The target, a PaaI family thioesterase from a Planctomycetaceae bacterium, had the sequence: MLHRQVPLLDTLGIEPIEAHKGVARLRMTVDERHLRTLGMLHGGVTATLLDTALGYAVTSLAAEGFHAVTAQLNVNFTRPVSRGEVLEATGLVLHSGSQTAVASGEVRNADGKLIATATGTFLYLRLS

The starting design, a 92-residue minibinder, had the sequence: GDDAAGEANVEFILQFRRNFNARIENGSPEQARRDYEEMMREFMREFRERAGDGEEAREQAERIVEYFRSRFARMIAARERRERRAAEEAAQ

Predicted complex (target, then binder):
């Protein structure tokens, strides 16, 4: 099992596909919940999808009992998205140290076109 | 220490990903497969120069190569879906 249910992911319909050895993949179909005015995907939803993909990738390398917490996320949006499009987000750990990790990610549509990119810095924190 | 070497590797990996995407996305399917194989050999050679060939560096390189392999496979699948959709629309 990739991960236990997370309320925000359920609310947005974000489906984790895999998270293993510093790589993660997630999928989401765009529907009315995700739209801004003018019927396009809200950039905040795209950012959430990327943050989740990067975070899952980082957490897949975390020591037992540690979780990844986002310290910095930079997102570049390259293409608008319409209702009905299926998006796939990927995360890749670029560096994992003792206390921090750096990851990058992309969101692409079903035609393979780039929707957005991200880089981020994460902290490994033990959660009680 | 390892953090300084890791930072240099981060920049290299990000630039390599950009080059990979541009080269694979813009070529014909047959050329893309040849380019993919060439680029993976290039990645391994260049990454080894930057990160060395210790066990941790090899494991990182293998994870990144697997990421690119999966990306390439999904790109090919996406092209096939576009081609099928276009053929179905033309047949209507």
């Amino acid at each position: 099992m990739l991960h236990r249910q997370v309320p925000l992911l359920d609310t947005l319909g974000i489906e984790p596909i895999e998270a293993h050895k510093g790589v993660a993949r997630l999928r989401m179909t765009v529907d009315e919940r995700h739209l801004r005015t003018l019927g396009m995907l809200h950039g905040g939803v795209t950012a959430t999808l990327l943050d989740t993909a990067l975070g899952y990738a980082v957490t897949s390398l975390a020591a037992e009992g540690f979780h990844a917490v986002t310290a910095q996320l930079n997102v570049n949006f390259t293409r608008p998205v319409s209702r009905g499009e299926v998006l796939e987000a990927t995360g890749l750990v670029l560096h994992s140290g003792s206390q921090t990790a750096v990851a990058s990610g992309e969101v692409r549509n079903a035609d393979g076109k780039l929707i957005a990119t991200a880089t981020g810095t994460f902290l490994y924190l033990r959660l009680s | 220490g390892d953090d300084a070497a890791g930072e240099a590797n981060v920049e290299f990996i990000l630039q390599f990903r950009r080059n990979f995407n541009a080269r694979i996305e813009n070529g014909s399917p047959e050329q893309a497969r040849r380019d993919y194989e060439e680029m993976m050999r290039e990645f391994m050679r260049e990454f080894r120069e930057r990160a060395g060939d210790g066990e941790e560096a090899r494991e990182q390189a293998e994870r990144i190569v697997e990421y690119f392999r999966s990306r390439f496979a999904r790109m090919i699948a996406a092209r096939e879906r576009r081609e099928r959709r276009a053929a179905e629309e033309a047949a209507q």

The site lay mainly on the target's β-strands, where a hydrophobic patch (V23, L92, L94, V102) adjoined a charged area (R25, E88, E106, R108), with loops carrying K21 and D111 at the margins. Binder helices 1 and 3 rested against this surface. All structures and outcomes were computed, not measured, with each effect inferred from a modelled interface.

Each design was made from the best one so far, termed the baseline, and compared with it. All mutations were in the binder.

## Design 1

D3→N was flagged as probably neutral for predicted affinity. Neither side chain at this position, near the start of helix 1, made a lasting contact with the target, so the charge apparently mattered little. The starting design remained the baseline.

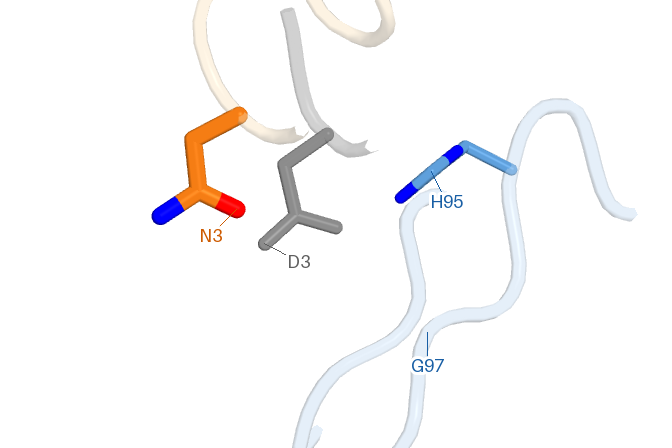
D3→N with target H95 and G97, showing the old side chain in gray, the new one in orange and target residues in blue. Dashes in these pictures mark polar contacts in a single prediction; the description keeps to bonds found in a majority of the models.

## Design 2

The A78→W mutant looked about level with the baseline in predicted binding and was not kept. On helix 3, alanine had rested against target D111, and tryptophan also reached target R108 and G112. There was room for a large ring, but covering more of this polar surface brought no evident benefit.

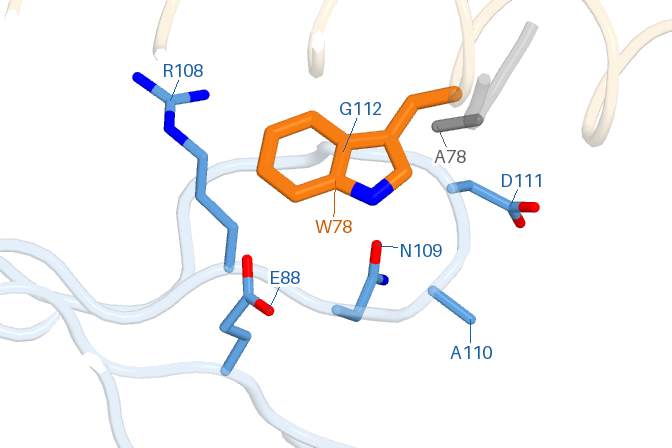
A78→W with target E88 and the stretch from R108 to G112.

## Design 3

For D3→L, the prediction was that binding held, and the baseline stood. Unlike aspartate, leucine grazed target H95 and T100. Elsewhere, binder R63 gained a contact with target L61, while binder A78 lost its contact with target D111. As in design 1, position 3 appeared peripheral.

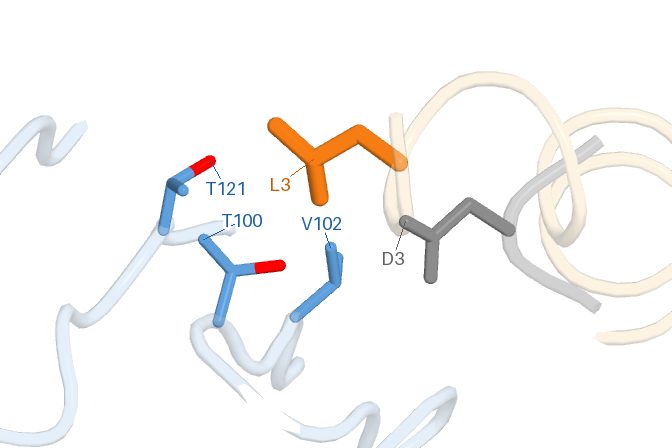
D3→L with target T100, V102 and T121, the old binder superimposed on the new pose.

## Design 4

D3→L, R74→Y and A78→E were together flagged for a large loss of predicted affinity and were discarded. The binder could not be placed reliably, leaving only the old contacts to interpret. Tyrosine could not reproduce the salt bridge from binder R74 to target E88, and glutamate at position 78 would have put an acid beside target D111. Since D3→L alone had been tolerated, suspicion fell on these two helix 3 mutations.

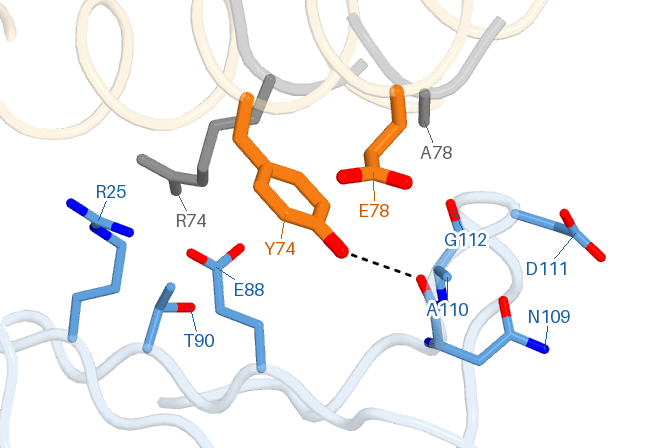
R74→Y and A78→E with target residues including R25, E88 and D111.

## Design 5

The Y67→R mutant looked like a large step backward in modelled binding and was dropped. Tyrosine had extended from helix 3 onto target V23 and L92, whereas arginine yielded no dependable arrangement of the complex. A flexible, charged side chain was probably a poor substitute for an aromatic ring on this hydrophobic patch.

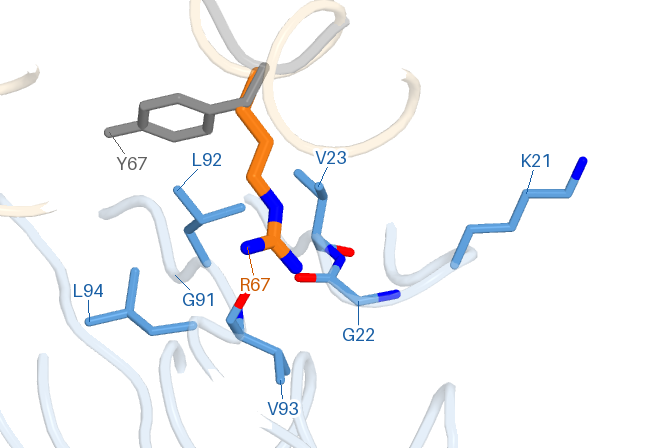
Y67→R, superimposed on the earlier design's pose, with target residues including V23, L92 and L94.

## Design 6

With G6→K, Y67→I and R82→E, predicted binding worsened sharply, and none was retained. No trustworthy binding mode emerged. Isoleucine was hydrophobic but lacked the reach of the ring that had covered target V23 and L92. Binder R82 had hydrogen-bonded to the backbone of target D111, an acid likely to repel glutamate, and lysine added bulk where binder G6 had brushed target H95. The three effects could not be separated.

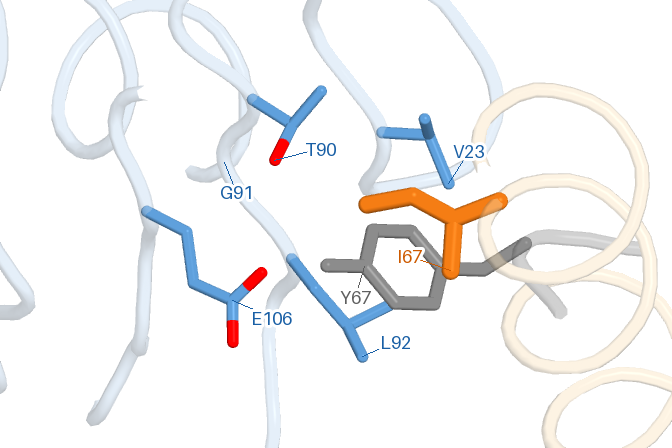
Y67→I with target V23, T90, G91, L92 and E106.

## Design 7

I64→R drew a flag for a large predicted affinity loss and was rejected. This helix 3 isoleucine had only skimmed target L92, yet the mutant could not be positioned with confidence. So light a contact did not explain the result, although a long, charged side chain may have been hard to accommodate beside the hydrophobic patch.

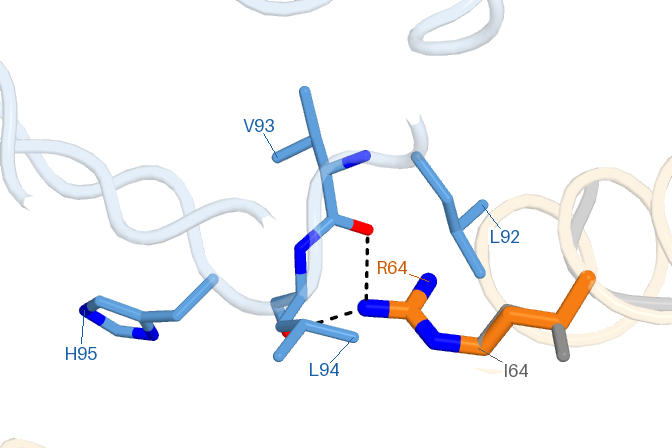
I64→R with target L92, V93, L94 and H95.

## Design 8

The mutant combining E25→A, R63→Y and R85→D appeared to be a step backward in predicted binding and was set aside. Tyrosine kept the contact of binder R63 with target K21 and added target L61, L92 and V93. However, the salt bridges from binder E25 to target R108 and from binder R85 to target D111 disappeared. Their loss may have outweighed any benefit from the wider packing.

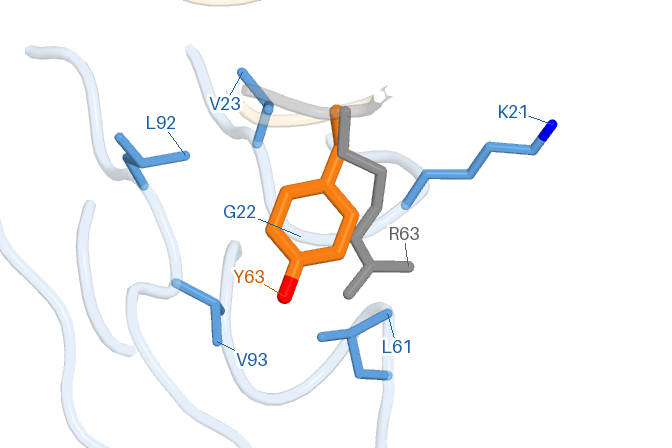
R63→Y with target residues including K21, L61, L92 and V93.

## Design 9

In the case of E66→R, predicted binding improved greatly, and the mutant became the baseline. Glutamate at this helix 3 position had made no stable contact, whereas arginine lay against target K21 and hydrogen-bonded to its backbone. Nearby, binder R63 gained packing against target V93, and binder Y67 against target T90.

Charge alone would have argued against placing arginine beside a lysine. Unlike glutamate, however, arginine could donate a hydrogen bond to a backbone carbonyl, which may have helped seat helix 3 on the strands.

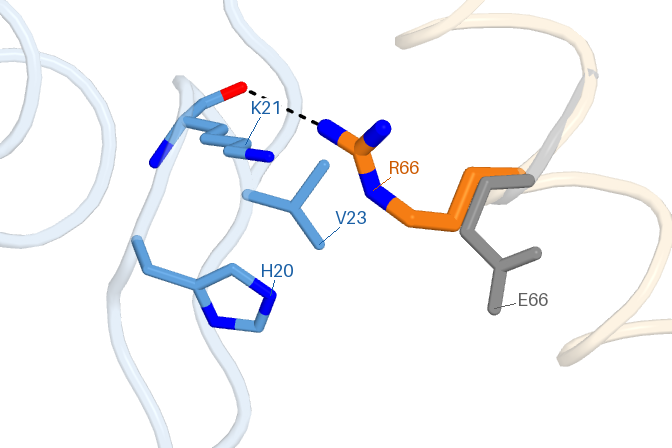
E66→R with target H20, K21 and V23.

## Design 10

L14→Y was flagged for a steep fall in predicted affinity and was not adopted. On helix 1, leucine had touched target L94 and T119, but tyrosine kept only T119. Hydrogen bonds from binder N21 to target R108 and from binder R63 to the target K21 backbone were also lost, although R63 now packed against that lysine. The larger ring probably fitted poorly and disturbed both helices.

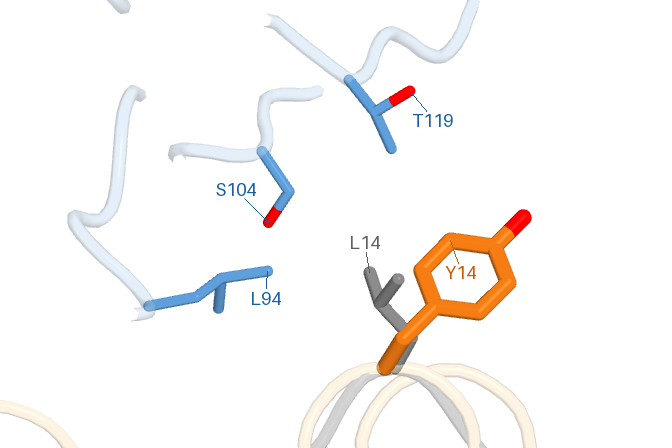
L14→Y with target L94, S104 and T119.

## Design 11

The R82→A mutant looked much like the baseline in computed binding and did not replace it. Late in helix 3, arginine had packed against target D111 and bonded to its backbone, while alanine scarcely reached it. Arginine had also been close to the positive target K113, so relief of repulsion may have offset the loss, or the contacts may have contributed little.

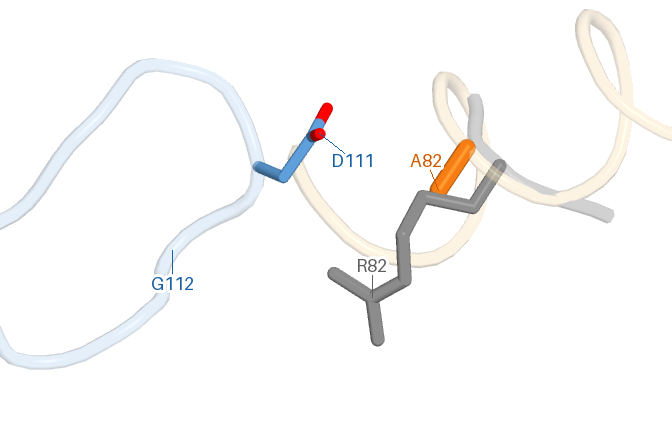
R82→A with target D111 and G112.

## Design 12

For I13→V, R71→Y and R74→K, the predicted consequence was much weaker binding, and the baseline was unchanged. Valine preserved the contact with target L94. Tyrosine at position 71 packed against and hydrogen-bonded to target R108 but gave up the salt bridge to target E106. Lysine at position 74 stayed near target R25 and E88 without the former bridge to E88. The lost charge pairs offered a plausible explanation, though no mutation was tested alone.

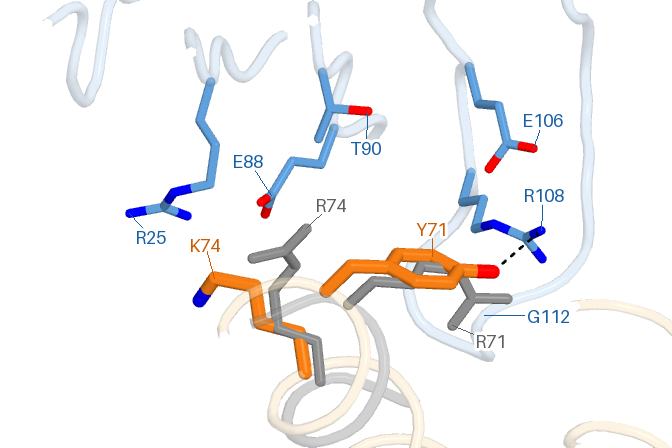
R74→K and R71→Y with target residues including R25, E88, E106 and R108.

## Design 13

V10→Y, N21→K and A78→G were flagged for a major loss of modelled affinity and went no further. The mutant had no reliable placement. Tyrosine may have crowded target L94 and V102, where valine had fitted. Binder N21 had hydrogen-bonded to both target E106 and R108, a dual role unavailable to lysine. Glycine removed the methyl group that had met target D111 and may have loosened helix 3. Any of these could have contributed.

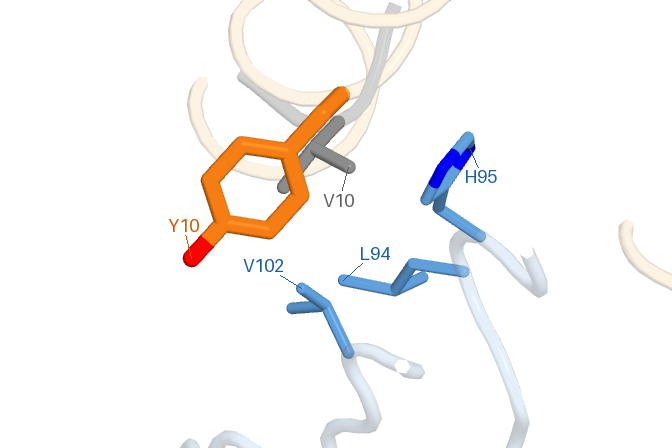
V10→Y with target L94, H95 and V102.

## Design 14

The I64→Y, Y67→I and R71→K mutant looked far poorer in predicted binding and was discarded. Its position on the target was too uncertain to assign contacts. In the baseline, binder Y67 had covered target V23, T90 and L92 and hydrogen-bonded to T90, a bond that isoleucine's side chain could not make. Added bulk near target L92 and a shorter partner for target E106 were other possible causes.

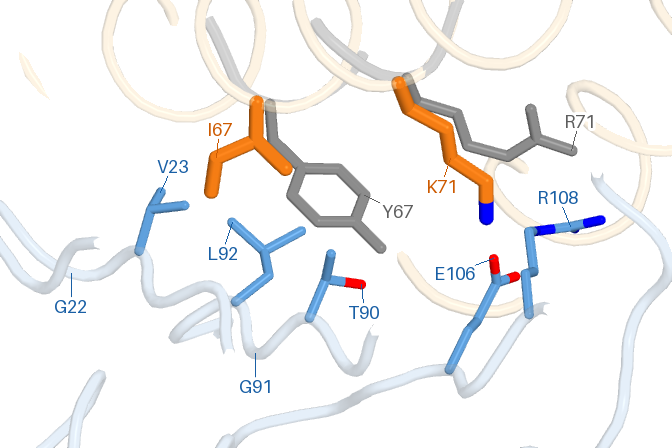
Y67→I and R71→K, superimposed on the earlier design's pose, with target residues including V23, T90, L92 and E106.

## Design 15

With E25→D, binding was predicted to improve, and the mutation joined E66→R in the baseline. Both acids formed a salt bridge from helix 1 to target R108, so the contacts did not explain the gain. Aspartate, one methylene shorter, may have held the same pairing with less loss of side-chain freedom.

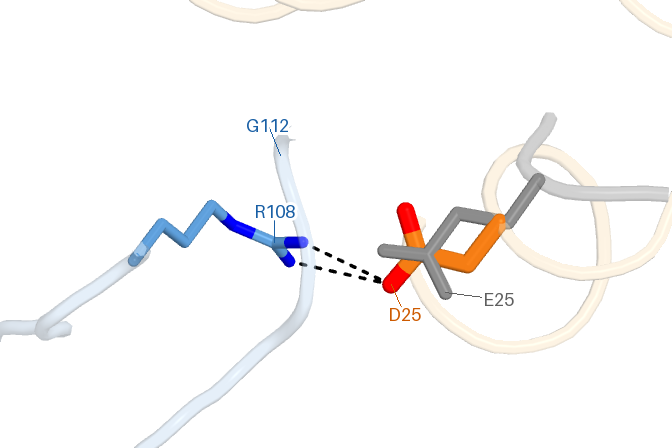
E25→D with target R108 and G112.

## Design 16

N21→Y was flagged for a large drop in predicted affinity and was not kept. Asparagine had hydrogen-bonded to target E106 and R108. Tyrosine lay against both but bonded only to E106, and the salt bridges from binder R17 to target E106 and from binder D25 to target R108 were lost. The ring seemed to disrupt a polar network that the small amide had fitted.

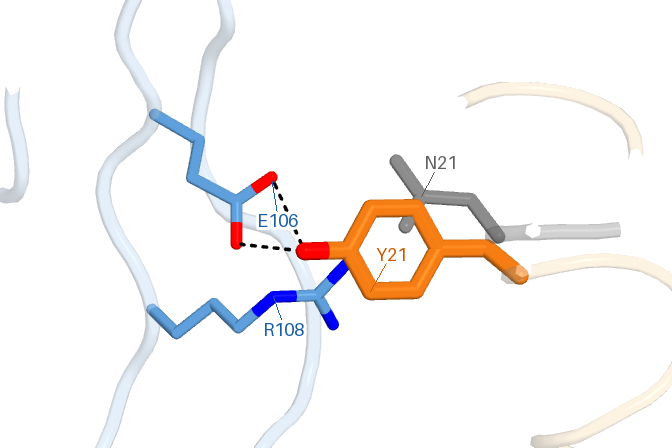
N21→Y with target E106 and R108.

## Design 17

The D25→N mutant looked like a setback for predicted binding, so aspartate stayed. The salt bridge to target R108 vanished, and asparagine found no consistent partner. Because the two side chains were nearly the same size, this comparison pointed to the negative charge, in keeping with the bridge made by glutamate and its absence with alanine. Binder R17 gained packing against target E106, evidently without compensating.

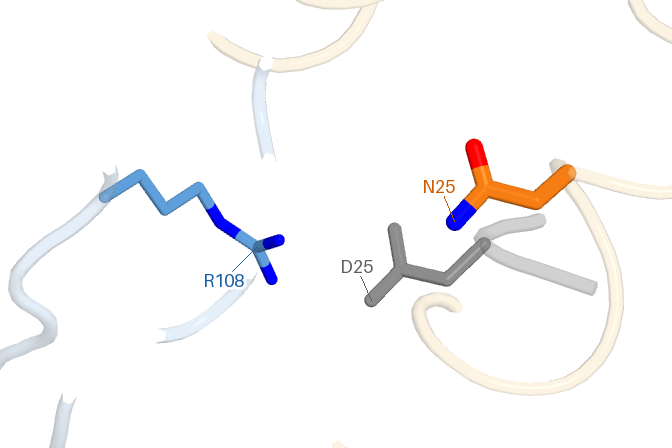
D25→N with target R108.

## Design 18

For Y67→W, R71→Q and R85→E, computed binding worsened greatly, and the baseline stood. Tryptophan retained the hydrogen bond to target T90 and the contact with L92, but exchanged target V23 for E106. Glutamine touched target T90 and replaced the salt bridge to target E106 with a hydrogen bond, while glutamate at position 85 lost the bridge to target D111. Binder R17, I64 and M75 gained contacts, which apparently could not offset the altered ring fit or missing charge pairs.

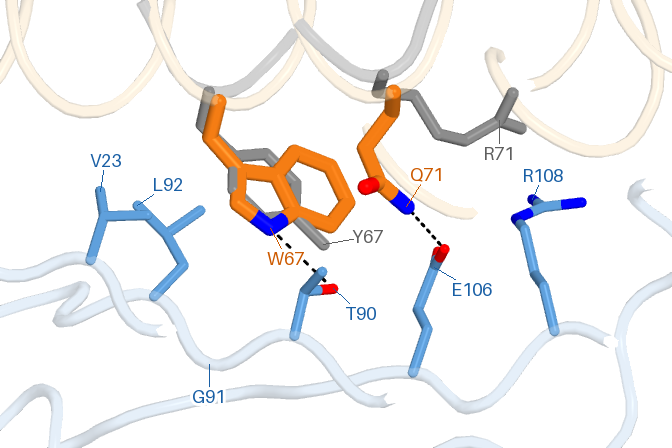
Y67→W and R71→Q with target residues including V23, T90, L92 and E106.

## Design 19

G6→Q, R34→G and M75→Q were flagged for a gain in predicted affinity, and all three were carried forward. On helix 1, glutamine at position 6 packed against and hydrogen-bonded to target H95, which glycine had hardly reached. On helix 3, glutamine at position 75 bonded to the backbone of target G112, whereas methionine had made no persistent contact. Position 34, on helix 2, had no regular target partner before or after. The new hydrogen bonds plausibly helped, but no single mutation could be credited.

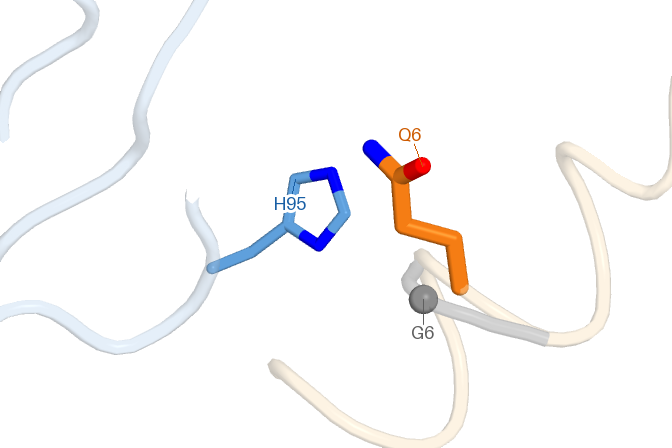
G6→Q with target H95.

## Final design and site preferences

Design 19 was the best overall, with the sequence: GDDAAQEANVEFILQFRRNFNARIDNGSPEQARGDYEEMMREFMREFRERAGDGEEAREQAERIVRYFRSRFARQIAARERRERRAAEEAAQ

It carried G6→Q, E25→D, R34→G, E66→R and M75→Q. Its interface was modelled with confidence, and its predicted binding was far better than that of the starting design.

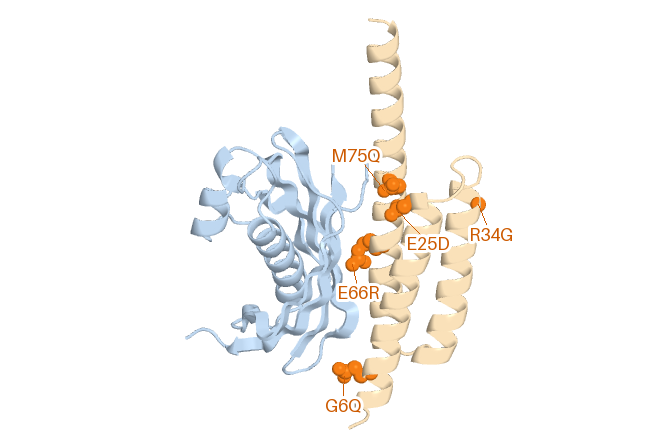
The final complex, with the target in pale blue, the binder in pale orange and side chains differing from the start as orange spheres.

The predictions favored a closely fitted hydrophobic center. Aliphatic side chains at binder positions 10, 13 and 14 gathered around target L94, and tyrosine at position 67 covered target V23 and L92 while hydrogen-bonding to T90. Every design that replaced this tyrosine fared far worse, although only arginine was tested alone.

Beside this center, the predictions favored a polar network around target E106 and R108, supplied by binder arginines at 17 and 71, a small amide at 21 and an acid, preferably aspartate, at 25. Arginine at binder position 66, reaching the target K21 backbone, gave the largest single predicted gain. Glutamines at binder positions 6 and 75 and arginines at 74 and 85 were supported only by combined mutations, while positions 3, 78 and 82 tolerated the single substitutions tried.

The predictions disfavored arginine at binder positions 64 and 67, tyrosine at 14 and 21, and loss of the charge at 25. Extra packing did not improve modelled binding in any design that also gave up a salt bridge at a mutated position.